# Mutating a minibinder against an asterid F-box protein

The target is an F-box domain-containing protein from asterids.

Target sequence: MDYFFTSDDLSPTSPGDACRSSPISRRFKSAAESDTIWERFLPSDYEQIILRSVSPVVSATKKDLYFRLCNSPILLDGGNLSFSLEKETGKKCYMIPARELIIIWGDTPRYWTWTSHPNSRFLEVAELRDVCWLDIKGKMGTQMLSQKTTYASYLVFKMAEKYYGLDAAKAYVRLVREVDENEARDKAIIVCLKSKGQHFGRLPKERKDGWMEIEIGEFFNDEGDAGEVEMCLIEIKDLHWKSGLIVEGMELRPKETR

Starting binder sequence: MSGDLKLMLALQLFMELKRLKKEGVSENSDEYKEVKKEYNEVMDELKKNNEALYLMVSFLVASGGKKAFEIFLKLLNDYKKRQ

Co-folded model of the target and the binder:
């Protein structure tokens, strides 16, 4: 009896094929569920990523790790970044907390306050007290993102009980090396941060965690060598007063290719 | 603080002064004087460190209105392109 067959030559094409087969195929079903196969679904740099985690990432198998990262975002770099996997593709998702965004006057208590929020994964969120010049930017290196992937960027926010001036804002996303800020701003979309049914542009959606999100733009990440992506929400049209925006962060997620 | 940030802060403070006046707050009040002092300090720093940006803000403040703001944004955009 020969027990030295390699599992690579006999790997099943699907879990169903392995389950419906002979007793020998049941051994190869176990190999098909092995860490080798599930590690291929993880990003090639997953080990470097989980080493940056604030809390140890503990899993019994690569399959468990994969679904752990899909279902429960982890905090990286002392809590300055959130990471997860998109379940269907294993592609990288990130959320930049408000504290790591470039918020004009974000450190001026008269204009922005920083508070904790029980439904946020981050220590602090930014609440807009009152400004005329609303300008919020997020940046991320394209090398951190999954290659050959169309990404959508989202502002993740809530409205305070009392708010005003946020019916419309401009939003854009640009690859910094490919599109200058003026060109991007000229082609910015209009977003409506209130959830009422008037059509002023793109409308927000409620997330499962009770935060709101609104897509601020899309971009294609080819090789991850385009420098930074910049995501912006801006409202400076006539310097009217704005109040009551609560920012959790900006999220980048893969969007299905068309 | 960069010149762009000082410019934006100057505009924010100017709009606060306008709102205080519209709400009937006296220019002699401590509240108005405190904002005015901060505005003057930011404008002085802007003038010392970036006269072009100072003149753009001064133009907008003196002219006022939507048209002046549109011109101001175009001037700021052209300035940034040269940097």
């Amino acid at each position: 009896m020969d027990y030295f067959f390699t599992s690579d030559d006999l790997s099943p094409t699907s879990p169903g094929d392995a389950c419906r087969s002979s007793p020998i195929s049941r051994r190869f079903k176990s190999a098909a569920e092995s860490d080798t196969i599930w590690e291929r679904f993880l990003p090639s740099d997953y080990e470097q990523i989980i080493l940056r985690s604030v809390s140890p990432v503990v899993s019994a198998t690569k399959k468990d790790l994969y679904f752990r990262l899909c279902n429960s975002p982890i905090l990286l770099d002392g809590g300055n970044l959130s990471f997860s996997l998109e379940k269907e593709t294993g592609k990288k998702c990130y959320m930049i907390p408000a504290r790591e965004l470039i918020i004009i006057w974000g450190d001026t208590p008269r204009y922005w306050t920083w508070t904790s929020h029980p439904n946020s994964r981050f220590l602090e969120v930014a609440e807009l007290r009152d400004v005329c010049w609303l300008d919020i930017k997020g940046k991320m290196g394209t090398q951190m993102l999954s290659q050959k992937t169309t990404y959508a960027s989202y502002l993740v926010f809530k409205m305070a009980e009392k708010y005003y001036g946020l019916d419309a804002a401009k939003a854009y996303v640009r690859l910094v090396r490919e599109v200058d800020e003026n060109e991007a701003r000229d082609k910015a979309i209009i977003v409506c941060l209130k959830s009422k049914g008037q059509h002023f542009g793109r409308l927000p959606k409620e997330r499962k965690d009770g935060w709101m999100e609104i897509e601020i733009g899309e971009f294609f990440n080819d090789e991850g060598d385009a420098g930074e992506v910049e995501m912006c929400l801006i409202e400076i049209k006539d310097l009217h007063w704005k109040s009551g925006l609560i920012v959790e962060g900006m999220e980048l997620r893969p969007k299905e290719t068309r | 603080m960069s010149g762009d940030l000082k410019l934006m802060l100057a505009l924010q403070l100017f709009m606060e002064l306008k709102r205080l006046k519209k709400e009937g707050v006296s220019e002699n009040s401590d509240e108005y004087k405190e904002v005015k002092k901060e505005y003057n300090e930011v404008m002085d720093e802007l003038k010392k460190n970036n006269e072009a940006l100072y003149l753009m803000v001064s133009f907008l403040v003196a002219s006022g209105g939507k048209k002046a703001f549109e011109i101001f944004l175009k001037l700021l955009n052209d300035y940034k392109k040269r940097q």

All structures and binding effects here are computed rather than measured.

## Step 1: R19M

Problem: Binder R19, on helix 1, forms a salt bridge with target D130 and rests against target W241. Does R19M help or hurt predicted binding?

Solution: Neither. M19 keeps the W241 contact but loses the salt bridge. Binder L5 gains contact with target I104, while binder Q12 loses its packing against target C132 and its hydrogen bond to target W133. The salt bridge seems dispensable here. The starting design remains the best design so far.

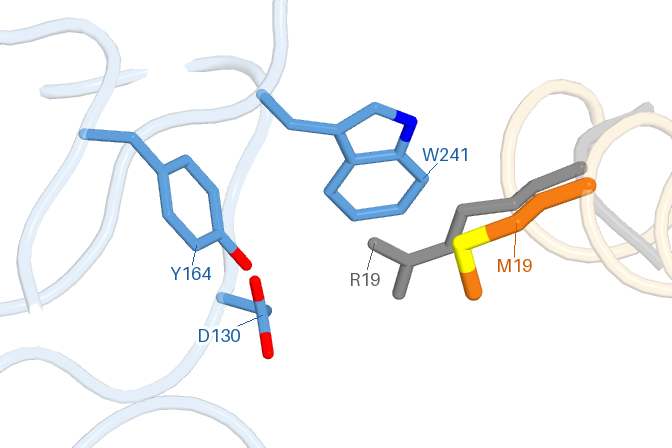
R19M near target D130, Y164 and W241, with the old side chain gray, the new one orange and target residues blue. These views use one predicted model apiece and draw its polar contacts as dashes; the text counts only contacts that most of the models share.

## Step 2: Q12S+F69Y

Problem: Binder Q12, on helix 1, touches target W105, Y111, V131 and C132 and hydrogen-bonds to the backbone of C132 and W133. Binder F69, on helix 4, lies against target I236, K237 and L239. Is the predicted effect of Q12S+F69Y on affinity positive, negative or null?

Solution: Strongly negative, and both mutations are dropped. No reliable bound structure emerges. Serine may be too short to reach the target backbone, but the tyrosine could also contribute.

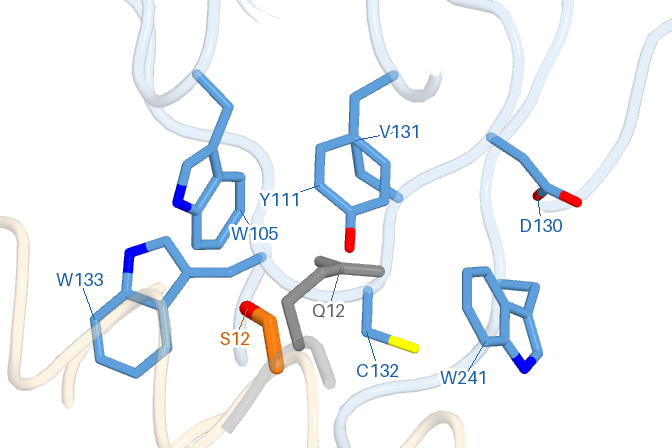
Q12S overlaid on the earlier pose, near target W105, Y111, C132 and W133.

## Step 3: Q12L

Problem: Binder Q12 hydrogen-bonds to the target loop carrying C132 and W133. True or false: Q12L alone is predicted to weaken binding.

Solution: True, so Q12 stays. The variant cannot be placed on the target with confidence. Leucine is close to glutamine in size but lacks its amide, which suggests that this site needs hydrogen bonding as well as bulk.

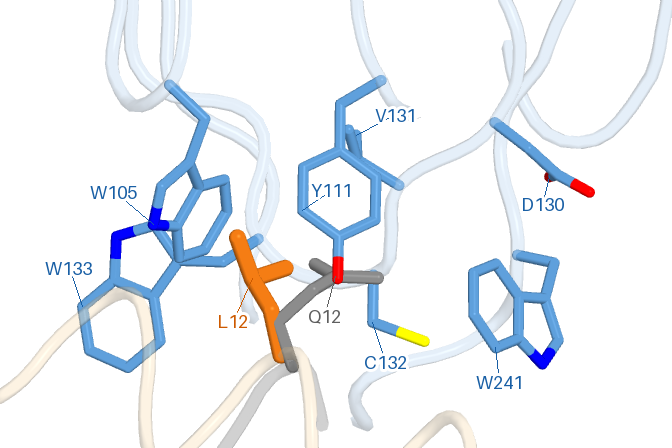
Q12L overlaid on the earlier pose, near target Y111, V131, C132 and W133.

## Step 4: L5M

Problem: Binder L5, on helix 1, only grazes target I104 and W105. Is the binder improved by L5M?

Solution: It appears not; predicted binding is about the same, and L5 stays. Both M5 and binder M1 now lean on target W105. These flexible side chains near the chain's end may be too mobile to add much.

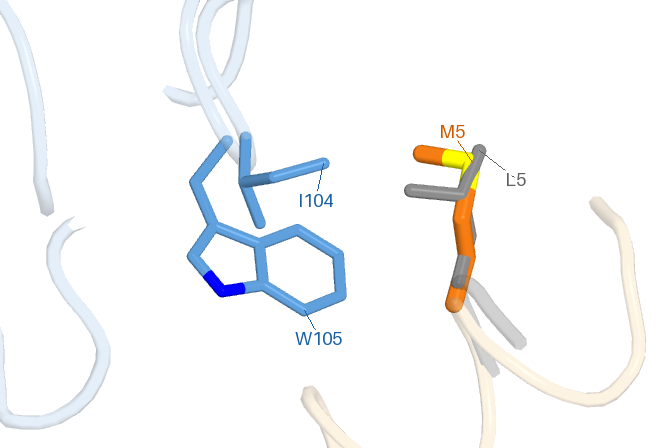
L5M beside target I104 and W105.

## Step 5: L76Q

Problem: Binder L76, on helix 4, lightly brushes target W133. Is binding preserved in the L76Q variant?

Solution: No, predicted binding is reduced, and the mutation is discarded. The bound arrangement is uncertain. A polar amide may suit the surroundings of W133 poorly, or disturb the binder's own hydrophobic packing.

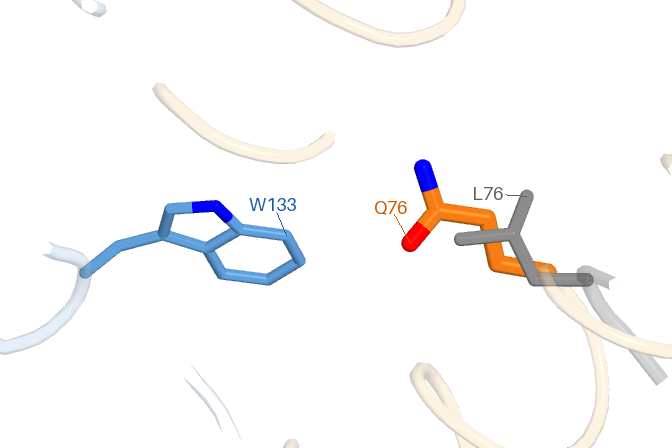
L76Q beside target W133.

## Step 6: L60Y

Problem: Binder L60, on helix 3, makes no consistent contact with the target. Does L60Y reduce how well the binder holds on?

Solution: No, the predicted hold becomes firmer. Y60 reaches target L239, and its longer aromatic side chain probably covers nonpolar surface that leucine cannot. L60Y joins the best design so far.

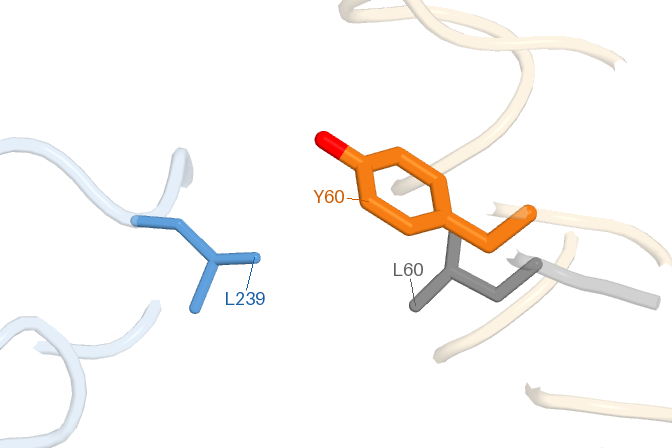
L60Y beside target L239.

## Step 7: K47V

Problem: Binder K47, on helix 2, has no lasting contact with the target. Does K47V help or hurt predicted binding?

Solution: Neither, so K47 stays. V47 also finds no partner, although binder L5 gains contact with target I104. Position 47 is probably too remote to matter much.

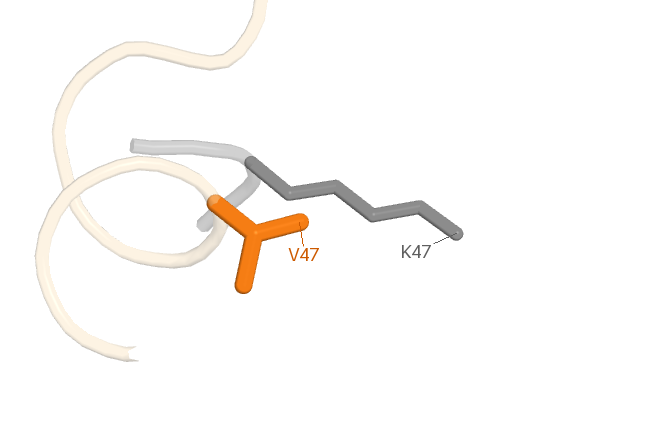
K47V, with no target residue close enough to draw.

## Step 8: K81R

Problem: Binder K81, on helix 4, just reaches target N182. Is the predicted effect of K81R on affinity positive, negative or null?

Solution: Essentially null, and K81 stays. R81 meets N182 just as lightly, so exchanging one long, positive side chain for another seems to offer nothing new.

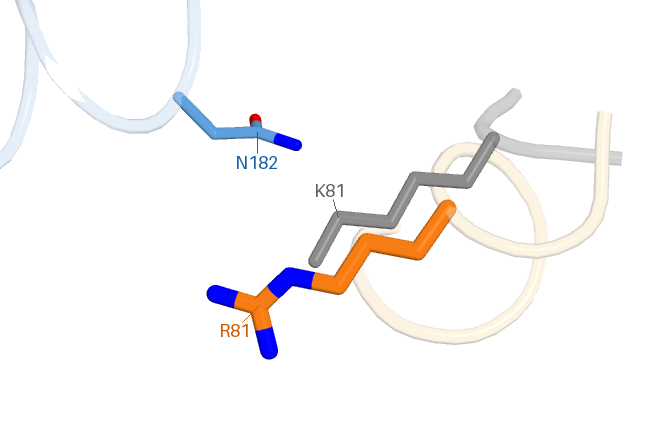
K81R beside target N182.

## Step 9: Q12F+N77L

Problem: In the best design so far, binder Q12 touches target Y111, V131 and C132 and hydrogen-bonds to the C132 backbone. Binder N77, on helix 4, hydrogen-bonds to target N182. True or false: Q12F+N77L makes a weaker binder.

Solution: True, it is predicted to be far weaker, and neither mutation is kept. No dependable complex is obtained. Neither new side chain can supply the original hydrogen bonds. Losing the Q12 amide fits steps 2 and 3, but the share due to N77L is unknown.

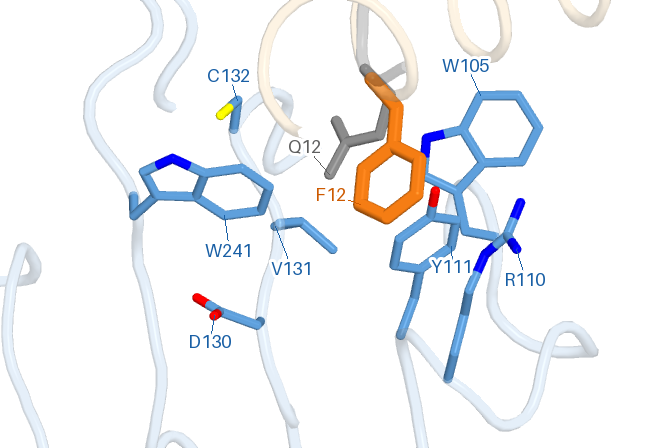
Q12F overlaid on the earlier pose, near target W105, Y111, V131 and C132.

## Step 10: M8V+L76F

Problem: Binder M8, on helix 1, lies against target W105 and W133, while binder L76 skims W133. Is the binder improved by M8V+L76F?

Solution: It appears so; predicted binding strengthens, and both mutations carry forward alongside L60Y. V8 touches both tryptophans and adds target I104, F76 settles against W133, and binder K81 now rests on target N182. Compact valine and aromatic phenylalanine may together fit this hydrophobic patch more closely, though neither can be credited alone.

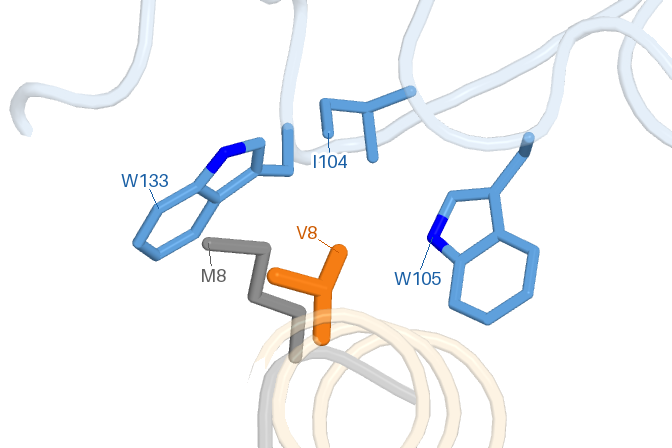
M8V among target I104, W105 and W133.

## Step 11: L13F

Problem: Binder L13, on helix 1, makes glancing contact with target R110 and Y111. Is binding preserved in the L13F variant?

Solution: No, modelled binding is reduced, so L13 stays. F13 brushes only Y111. The ring may fit awkwardly, but so small a change in contacts does not explain the loss.

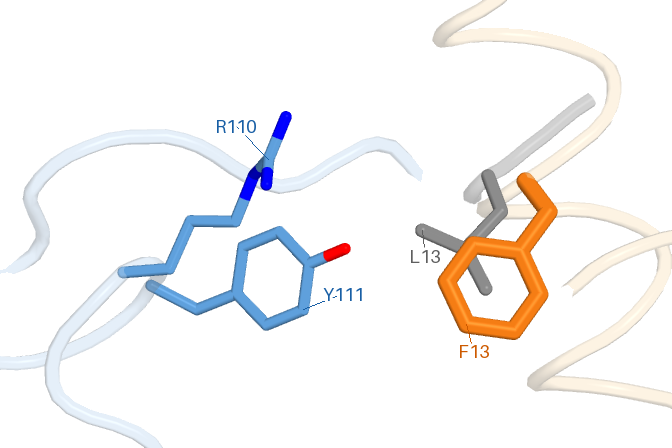
L13F beside target R110 and Y111.

## Step 12: F69W

Problem: Binder F69 now sits against target I236, K237, D238 and L239. Does F69W loosen the binder's hold?

Solution: No, the predicted hold becomes far firmer, and F69W joins the best design so far. W69 touches target W133 and L239 and hydrogen-bonds to the backbone of I236 and K237. Binder L7 also gains contact with W133. Indole offers a broader ring system and an NH donor, which probably helps it link the two target loops. The gain comes even though binder E16 loses its salt bridge to target R110 and its hydrogen bond to target Y111.

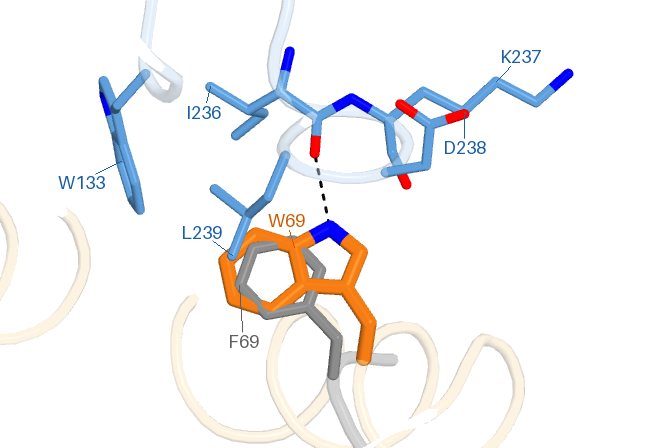
F69W among target W133, I236, K237, D238 and L239.

## Step 13: V8Q

Problem: Binder V8 nestles among target I104, W105 and W133. Does V8Q help or hurt predicted binding?

Solution: It hurts greatly, and V8 stays. Q8 touches I104 and W133 and hydrogen-bonds to W133, but leaves W105. Binder L5 loses its backbone hydrogen bond to W105 and binder L9 loses target Y111, although binder W69 gains packing against target I236. The new hydrogen bond apparently cannot repay the cost of placing a longer, polar side chain in a hydrophobic patch.

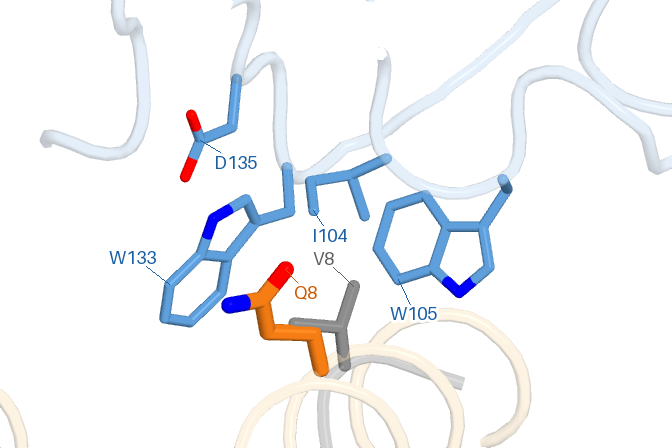
V8Q near target I104, W105, W133 and D135.

## Step 14: V8F+R19W

Problem: Binder V8 contacts target I104, W105 and W133, while binder R19 pairs with target D130 and lies on W241. Is the predicted effect of V8F+R19W on affinity positive, negative or null?

Solution: Strongly negative, so both are dropped. F8 keeps the tryptophans but loses I104, and W19 gives up the salt bridge and scarcely meets W241. Binder L5 loses its backbone hydrogen bond to target W105, and target W133 loses its contact with binder L7 and its hydrogen bond with binder Q12. Binder E16 regains its bond to target Y111. The added bulk may displace helix 1, but either mutation could be responsible.

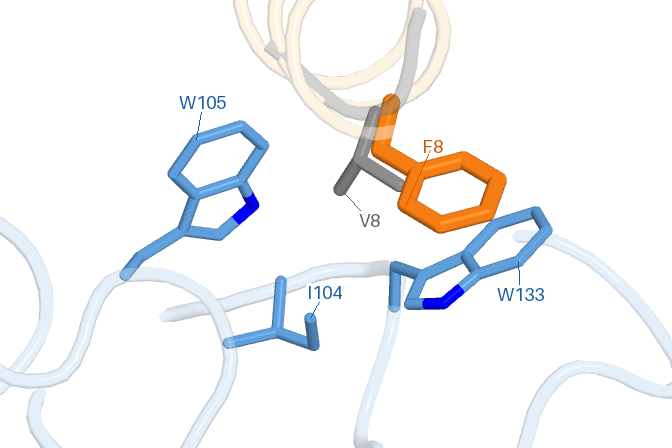
V8F among target I104, W105 and W133.

## The resulting design

The best design overall carries M8V+L60Y+F69W+L76F and is predicted to bind far better than the start, with a confidently modelled interface.

Final sequence: MSGDLKLVLALQLFMELKRLKKEGVSENSDEYKEVKKEYNEVMDELKKNNEALYLMVSFYVASGGKKAWEIFLKLFNDYKKRQ

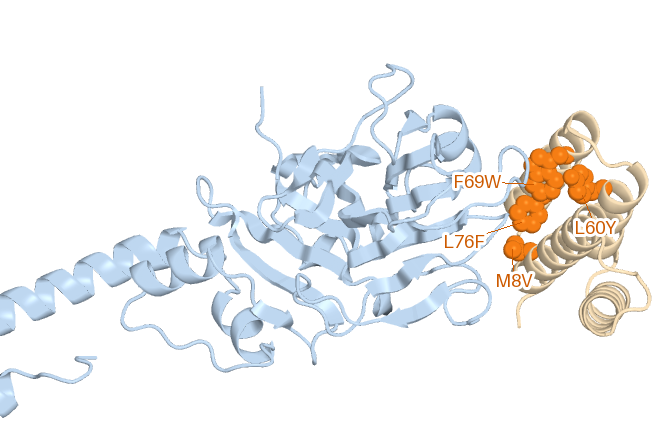
The whole final complex, with the target pale blue, the binder pale orange and side chains that differ from the start as orange spheres.

## What this target wants from a binder

The predictions favor an interface carried by binder helices 1 and 4, lying mainly against target loops. On helix 1, they favor glutamine at position 12, bonding to the backbone of target C132 and W133, and a compact hydrophobic residue at position 8, among target I104, W105 and W133. On helix 4, they favor tryptophan at position 69, which combines packing with backbone hydrogen bonds, and a hydrophobic residue at 76, though F76 and V8 are introduced only as a pair. From helix 3, tyrosine at 60 adds contact with target L239.

The mutations tried alone at binder positions 5, 19, 47 and 81 make little predicted difference. The predictions argue against replacing Q12, placing glutamine at 8 or 76, enlarging L13 to phenylalanine, and putting bulky aromatics at 8 and 19 together.